# Substitutions in a minibinder against a YcfA-like protein

The target was a YcfA-like protein from Bacillota.

Target sequence: MGKFEKLLKRFNQHPVPLDISYQEAARLLLVIGCSMRKRSGSHRVFTYLGYSKLIVLMENENLRPYQVQDIKDLLKYIGIKAR

Starting binder sequence: GEEEEEEEEEEDREMKRDFARLLLSQLKEDDFDKMSDKEIIRDNFIPAVWLMNNAGLSDRDKRELRRLIREGNGREFIKLMMRLAREIAEEEDE

All structures and binding outcomes below were computational predictions, and none was measured in an experiment.

## Candidate 1: aspartate 18 to leucine

Changing binder aspartate 18 to leucine, in helix 1, was predicted to destabilize the complex. Asp18 had packed against target Gly2 and Phe4 and hydrogen-bonded to the backbone of Phe4 and Glu5, while the candidate could not be placed reliably. Leucine removed a like charge near target Glu5, but losing the hydrogen bonds probably outweighed that relief. The starting design remained the incumbent.

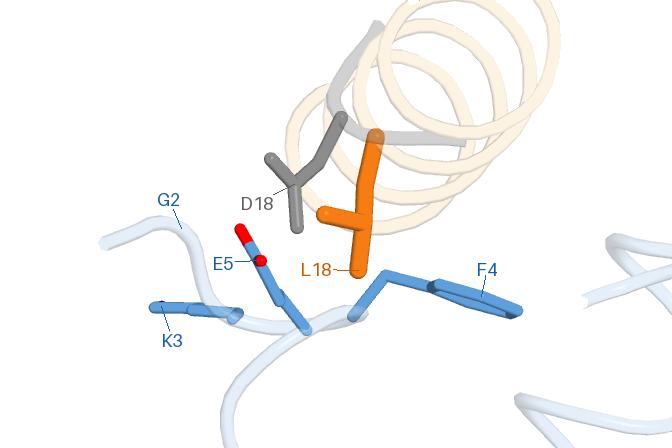
Aspartate 18 to leucine near target Gly2, Phe4 and Glu5, with the old side chain gray, the new one orange and target residues blue. Here and below, any dashes link polar atoms that lie close in one sampled model; the discussion ignores those that don't recur across predictions.

## Candidate 2: glutamate 11 to tryptophan, leucine 22 to alanine

Glutamate 11 to tryptophan and leucine 22 to alanine, both in helix 1, gave a far poorer predicted binder. Glu11 had formed salt bridges with target Lys3 and Arg27, and Leu22 had rested on target Phe4. No dependable binding geometry emerged. Lost charge pairing, the bulky indole or reduced cover for Phe4 could each have contributed.

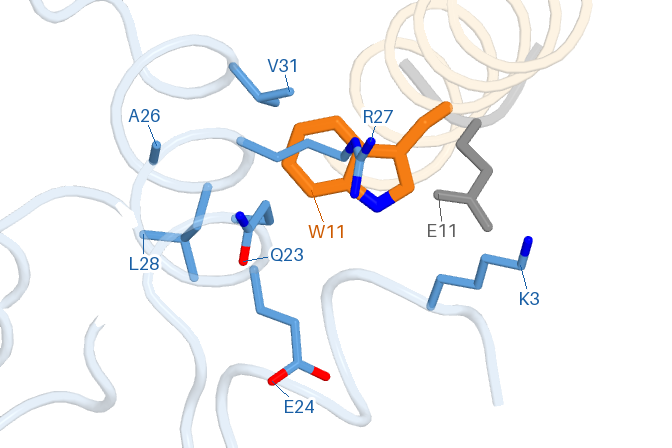
Glutamate 11 to tryptophan, with target Lys3, Arg27 and their neighbors.

## Candidate 3: glutamate 11 to methionine, aspartate 12 to asparagine

In helix 1, glutamate 11 to methionine with aspartate 12 to asparagine was predicted to be tolerated, leaving the incumbent in place. Met11 packed against target Lys3 and Arg27 instead of pairing with their charges, and Asn12 replaced a salt bridge to Arg27 with a hydrogen bond. Binder Gln26 lost its bond to target Gly79. Binder Glu8 gained a salt bridge to Arg27, which may have compensated.

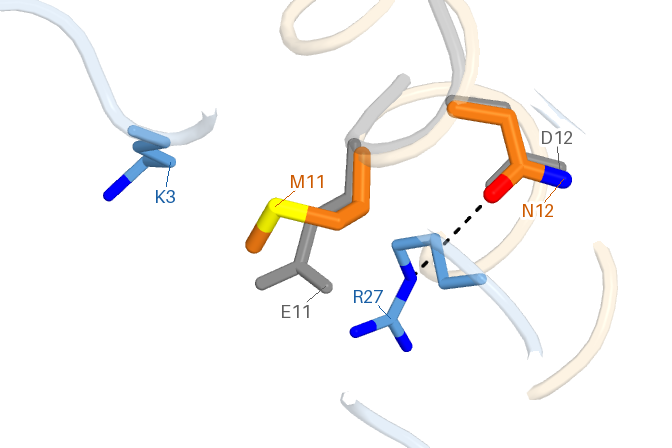
Glutamate 11 to methionine and aspartate 12 to asparagine, beside target Lys3 and Arg27.

## Candidate 4: glutamine 26 to asparagine, tryptophan 50 to methionine

With glutamine 26 to asparagine in a loop and tryptophan 50 to methionine in helix 3, the design was less likely to bind, by the model. Gln26 had hydrogen-bonded to the target backbone at Gly79 and Lys81, and Trp50 had done so at Val31 while touching Ile32. The candidate's placement was uncertain. Asparagine's shorter reach or methionine's lack of a side-chain donor might explain the decline.

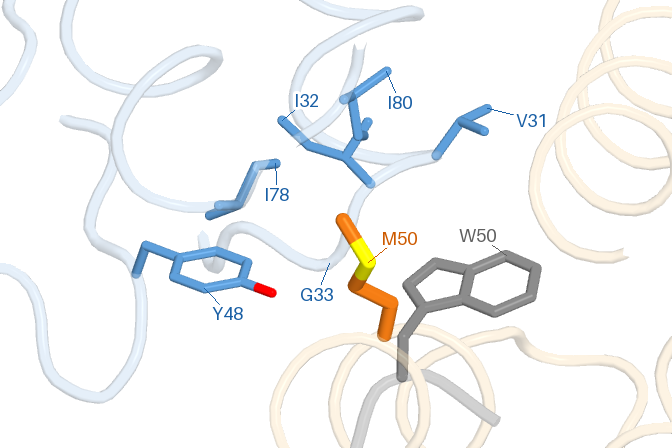
Tryptophan 50 to methionine near target Val31, Ile32 and Gly33.

## Candidate 5: glutamate 8 to arginine, glutamate 11 to asparagine

The helix 1 substitutions glutamate 8 to arginine and glutamate 11 to asparagine were predicted to be damaging. Glu8 had only grazed target Arg27, whereas Glu11 had paired with it and with Lys3. The new contacts could not be established, but removing acids and adding a positive charge plausibly suited this basic patch poorly.

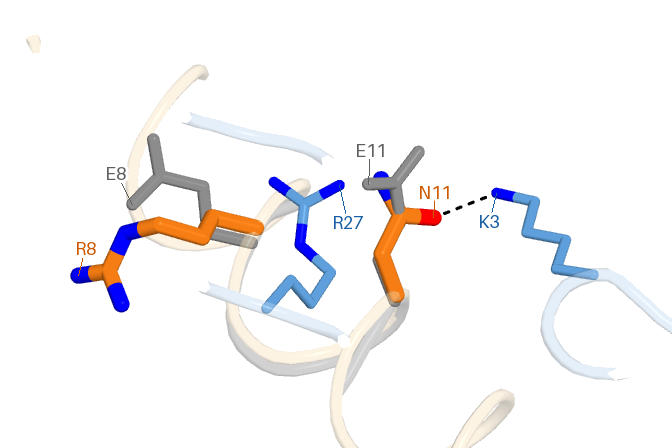
Glutamate 8 to arginine and glutamate 11 to asparagine, with target Lys3 and Arg27.

## Candidate 6: glutamine 26 to methionine, isoleucine 46 to asparagine

Combining glutamine 26 to methionine with isoleucine 46 to asparagine was predicted to destabilize the complex severely. Ile46, in helix 3, had lain against target Tyr48, Tyr77 and Ile78, and the candidate had no trustworthy bound arrangement. A polar amide probably matched those largely hydrophobic residues badly, although methionine also could not make the hydrogen bonds of binder Gln26.

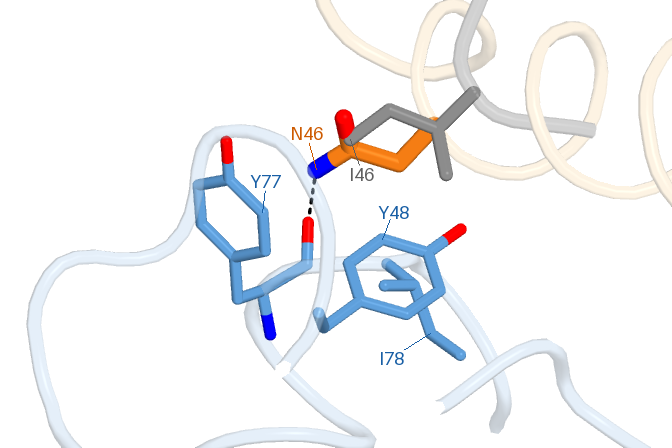
Isoleucine 46 to asparagine among target Tyr48, Tyr77 and Ile78.

## Candidate 7: valine 49 to arginine

Valine 49 to arginine, in helix 3, produced a better predicted binder and became the incumbent. Val49 had made no consistent contact, but Arg49 packed against target Leu49 and hydrogen-bonded to its backbone. The gain likely came from reach, since arginine carries hydrogen-bond donors at the end of a long aliphatic stem.

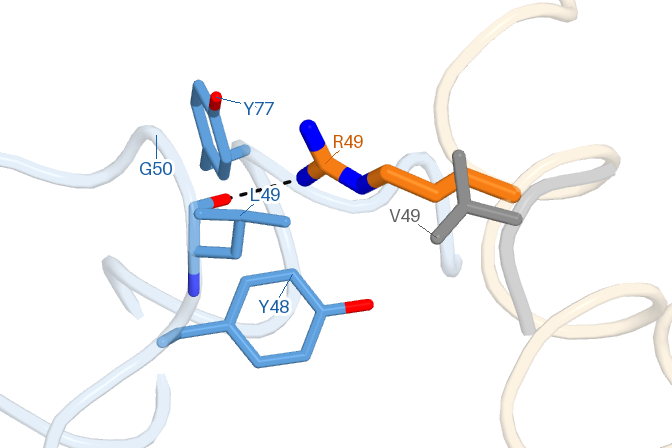
Valine 49 to arginine near target Tyr48, Leu49 and Gly50.

## Candidate 8: phenylalanine 19 to isoleucine

Phenylalanine 19 to isoleucine, in helix 1, was predicted to be neutral and was not kept. Phe19 had touched target Phe4, Ile32 and Ile80, and the smaller Ile19 no longer reached Ile32. Binder Asp12 gained contact with target Val31, as did binder Leu22 with target Glu5. A hydrophobic side chain apparently sufficed here without a ring.

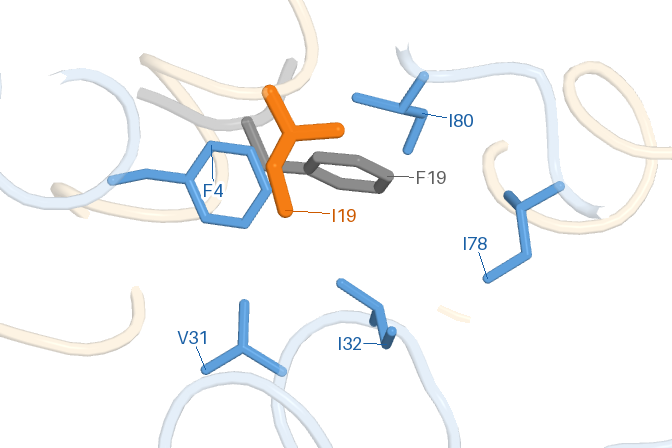
Phenylalanine 19 to isoleucine, with target Phe4, Ile32 and Ile80.

## Candidate 9: phenylalanine 19 to tyrosine, aspartate 30 to glutamate

Together, phenylalanine 19 to tyrosine and aspartate 30 to glutamate were predicted to be advantageous, and both joined Arg49 in the incumbent. Tyr19 kept the old ring's contacts and added target Val31. Binder Met15 and Leu22 gained packing with target Lys3 and Glu5, respectively, while binder Gln26 lost packing with target Lys81. Position 30, in helix 2, had no lasting contact either way, making tyrosine the likelier contributor, though it was not tested alone.

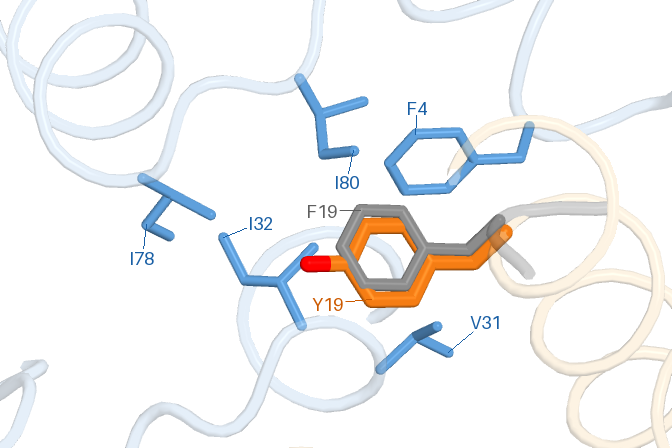
Phenylalanine 19 to tyrosine, with target Phe4, Val31, Ile32 and Ile80.

## Candidate 10: lysine 16 to leucine, isoleucine 46 to serine

Lysine 16 to leucine plus isoleucine 46 to serine made binding far less likely, by the model. Lys16, in helix 1, had merely brushed target Val31, whereas Ile46 had engaged target Tyr48, Tyr77 and Ile78. The candidate could not be positioned with confidence. As in candidate 6, a polar residue at position 46 was suspect, but the accompanying substitution prevented a firm assignment.

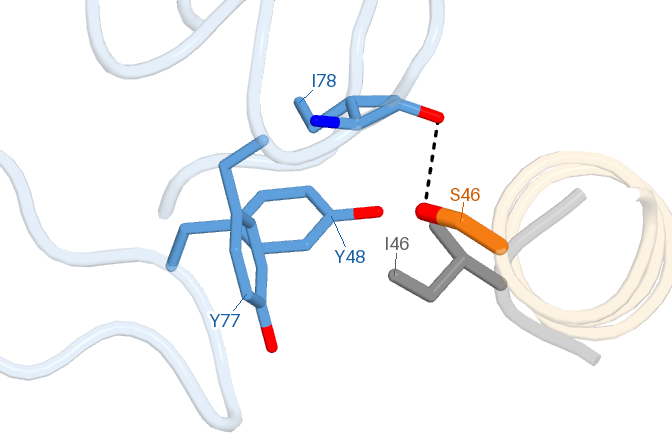
Isoleucine 46 to serine beside target Tyr48, Tyr77 and Ile78.

## Candidate 11: aspartate 18 to glutamine, leucine 22 to valine

Aspartate 18 to glutamine and leucine 22 to valine were predicted to be highly damaging. Asp18 had bonded to the backbone of target Phe4 and Glu5, and Leu22 had touched both residues and Ile80. No reliable complex was obtained. Aspartate's short, charged side chain suits the exposed amides at the start of a helix, so glutamine may have fitted poorly, while valine may have fallen short of leucine's partners.

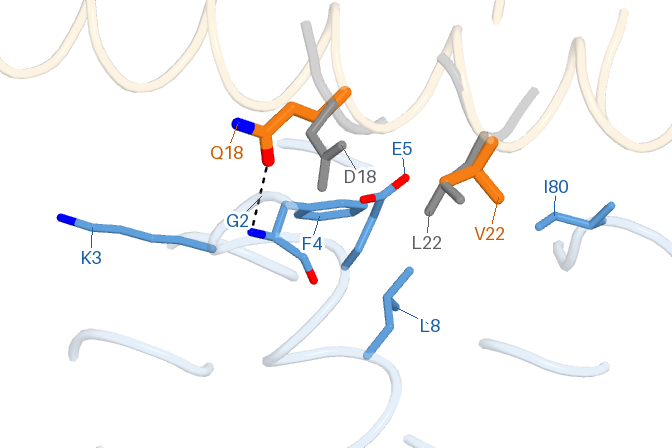
Aspartate 18 to glutamine and leucine 22 to valine near target Phe4, Glu5 and Ile80.

## Candidate 12: aspartate 12 to isoleucine, leucine 23 to isoleucine

Aspartate 12 to isoleucine with leucine 23 to isoleucine, both in helix 1, was predicted to stabilize the complex, and the pair was carried forward. Position 12 traded its salt bridge with target Arg27 for packing against Val31, while position 23 lost a marginal contact with target Ile80. Binder Glu8 now paired with Arg27 and hydrogen-bonded to target Gln23, and binder Asp18 no longer sat near the charge of target Glu5. Adding hydrophobic contact while keeping Arg27 paired may have helped, but neither substitution was isolated.

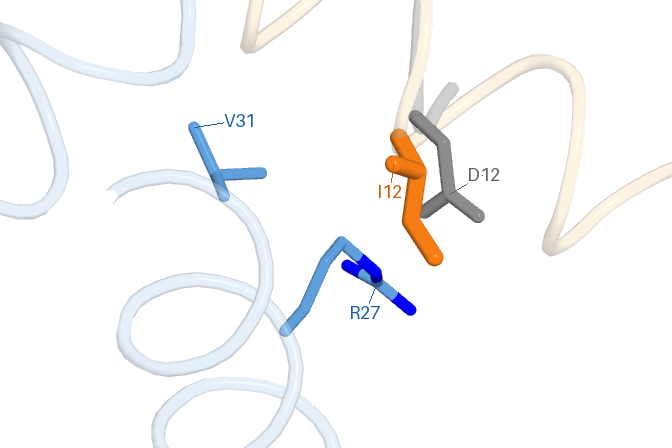
Aspartate 12 to isoleucine, with target Arg27 and Val31.

## Candidate 13: leucine 22 to phenylalanine, tryptophan 50 to phenylalanine

Changing leucine 22 to phenylalanine and tryptophan 50 to phenylalanine left a much poorer predicted binder. Phe22 stayed on target Phe4 but exchanged Lys81 and Arg83 for Glu5, Leu8 and Ile80. Phe50, lacking the indole donor, scarcely reached target Val31 and lost Ile32. Binder Asp18 also lost its bonds to the backbone of target Phe4 and Glu5, so either site could have been responsible.

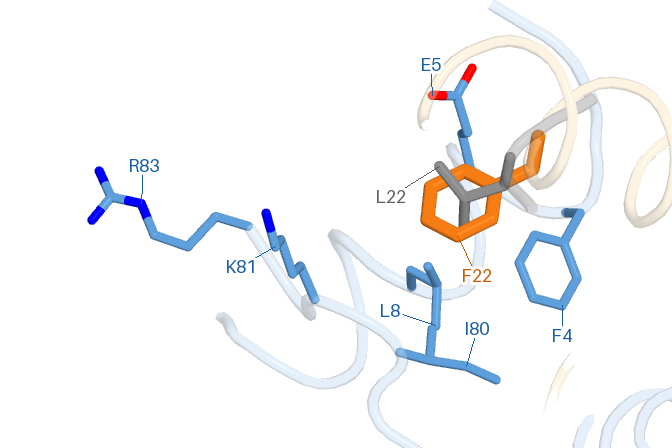
Leucine 22 to phenylalanine among target Phe4, Glu5, Leu8 and Ile80.

## Candidate 14: glutamate 11 to isoleucine, tryptophan 50 to isoleucine

Glutamate 11 to isoleucine alongside tryptophan 50 to isoleucine was predicted to destabilize the complex greatly. Ile11 still touched target Arg27 but lost the Lys3 salt bridge. Ile50 made no persistent contact, and binder Ile46 came away from target Tyr77 and Ile78. Since candidate 3 had tolerated an uncharged position 11, weakened anchoring of helix 3 seemed the more plausible cause.

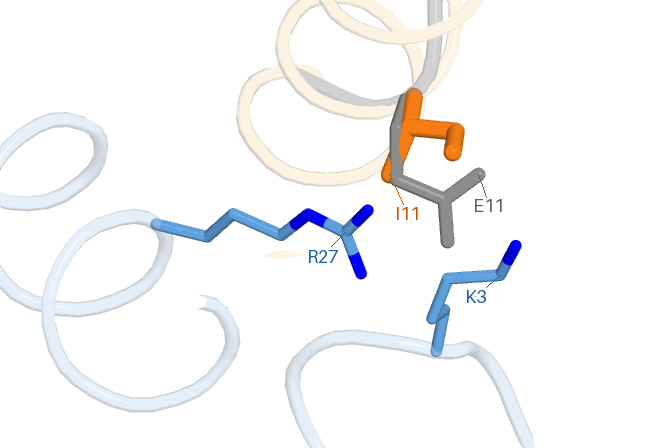
Glutamate 11 to isoleucine beside target Lys3 and Arg27.

## Candidate 15: leucine 22 to phenylalanine, isoleucine 46 to histidine

The candidate carrying leucine 22 to phenylalanine and isoleucine 46 to histidine was less likely to bind, by the model. Phe22 again moved from target Lys81 and Arg83 to Glu5, Leu8 and Ile80, and binder Asp18 again lost its bonds to target Phe4 and Glu5. His46 kept target Tyr77 and Ile78 and added Tyr48. The wider packing apparently did not offset the lost bonds or histidine's polarity.

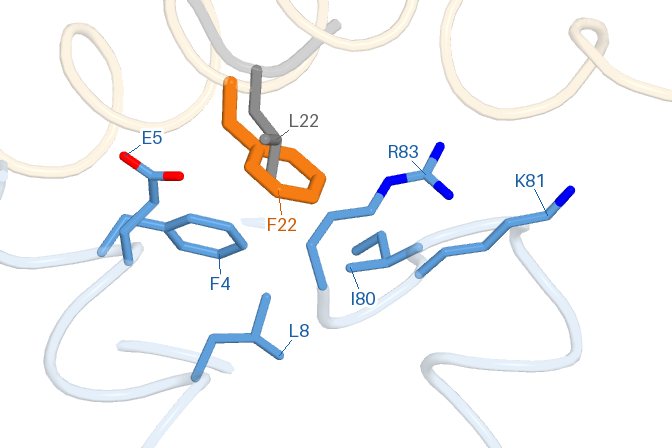
Leucine 22 to phenylalanine near target Phe4, Ile80, Lys81 and Arg83.

## Candidate 16: isoleucine 46 to histidine

On its own, isoleucine 46 to histidine was predicted to be damaging. His46 retained target Tyr77 and Ile78, added Tyr48 and hydrogen-bonded to Tyr77, while binder Leu22 lost target Lys81. These contacts did not readily explain the result. Partly burying a polar ring may have cost more than the new bond returned, consistent with the asparagine and serine candidates.

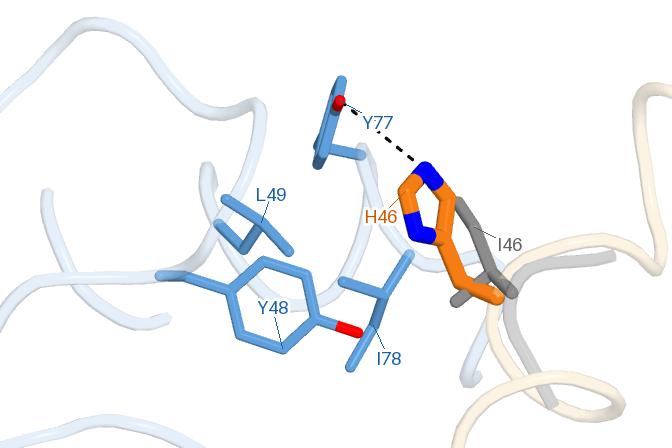
Isoleucine 46 to histidine, with target Tyr48, Leu49, Tyr77 and Ile78.

## Candidate 17: isoleucine 46 to histidine, asparagine 54 to tryptophan

Pairing isoleucine 46 to histidine with asparagine 54 to tryptophan, in helix 3, yielded a poorer predicted binder than the incumbent. His46 kept its packing with target Tyr77 and Ile78 and this time hydrogen-bonded to Tyr48. Trp54 settled against target Gly33, which Asn54 had hardly reached, and binder Arg49 gained Tyr48. The additions seemingly failed to make up for histidine.

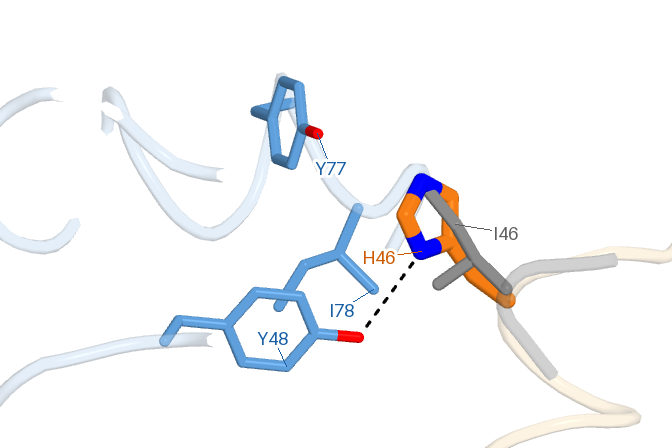
Isoleucine 46 to histidine near target Tyr48, Tyr77 and Ile78.

## Candidate 18: leucine 22 to phenylalanine

Leucine 22 to phenylalanine alone was predicted to be tolerated, without displacing the incumbent. The ring kept target Phe4 and swapped Lys81 and Arg83 for Glu5 and Ile80. That packing perhaps balanced the loss of hydrogen bonds from binder Asp18 to target Glu5 and from binder Gln26 to target Lys81. This pointed to Phe50 and His46 as the main liabilities in candidates 13 and 15.

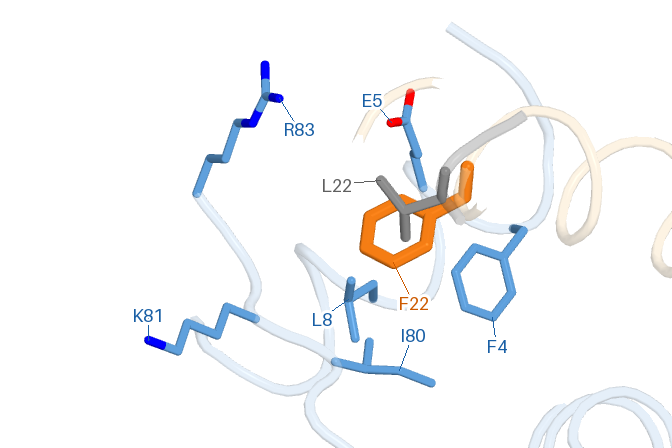
Leucine 22 to phenylalanine beside target Phe4, Glu5 and Ile80.

## Candidate 19: glutamate 6 to serine

Glutamate 6 to serine, in helix 1, left predicted binding essentially unchanged and was not adopted. Neither side chain engaged the target steadily, which probably explained the indifference. Binder Gln26 regained a hydrogen bond to the backbone of target Gly79 without evident benefit.

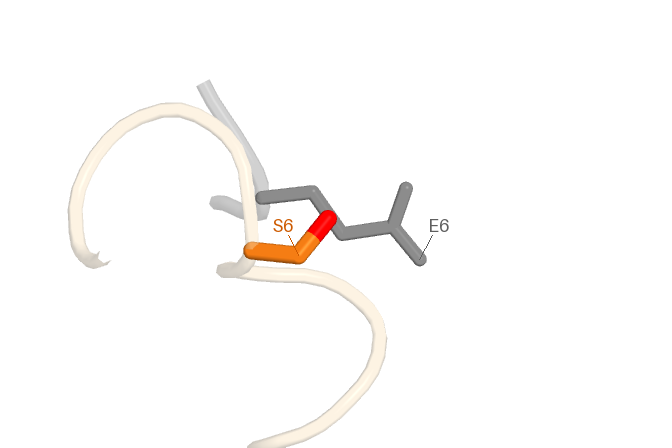
Glutamate 6 to serine, with no target residue close enough to be drawn.

## The final design

The best design was candidate 12, a far better predicted binder than the start. It carried aspartate 12 to isoleucine, phenylalanine 19 to tyrosine, leucine 23 to isoleucine, aspartate 30 to glutamate and valine 49 to arginine.

Final binder sequence: GEEEEEEEEEEIREMKRDYARLILSQLKEEDFDKMSDKEIIRDNFIPARWLMNNAGLSDRDKRELRRLIREGNGREFIKLMMRLAREIAEEEDE

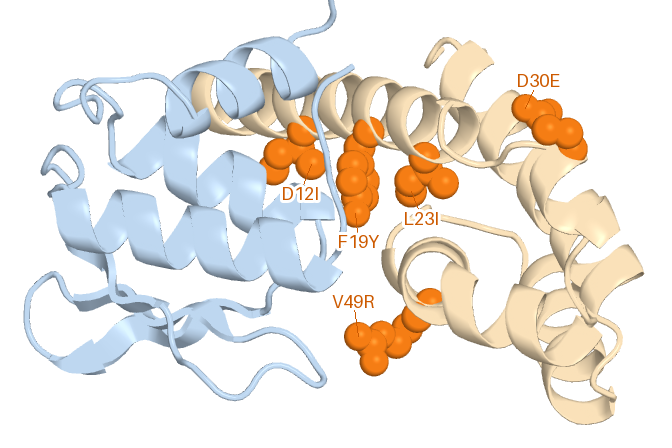
The whole final complex, with the target pale blue, the binder pale orange and side chains that differ from the start as orange spheres.

## What the predictions favored

Along binder helix 1, the predictions favored hydrophobic cover for target Phe4, Val31, Ile32 and Ile80, supplied by Ile12, Met15, Tyr19 and Leu22. Position 19 accepted aromatic or aliphatic side chains. Position 22 accepted leucine or phenylalanine, while smaller residues appeared only in strongly damaging pairs. Around this patch, the model preferred aspartate at binder position 18 for the target backbone near Phe4, and some acidic character facing target Lys3 and Arg27. Binder Glu8, Glu11 and Glu14 provided that charge, although individual salt bridges seemed replaceable.

On binder helix 3, the predictions favored nonpolar Ile46 against target Tyr77 and Ile78, a long donor such as Arg49 for the backbone of target Leu49, and Trp50 to bond with the backbone of target Val31 while covering Ile32. They argued against leucine at binder position 18 and polar residues at 46. Judging from paired substitutions only, they also discouraged replacing Trp50 or making the binder more positive opposite the target's basic patch.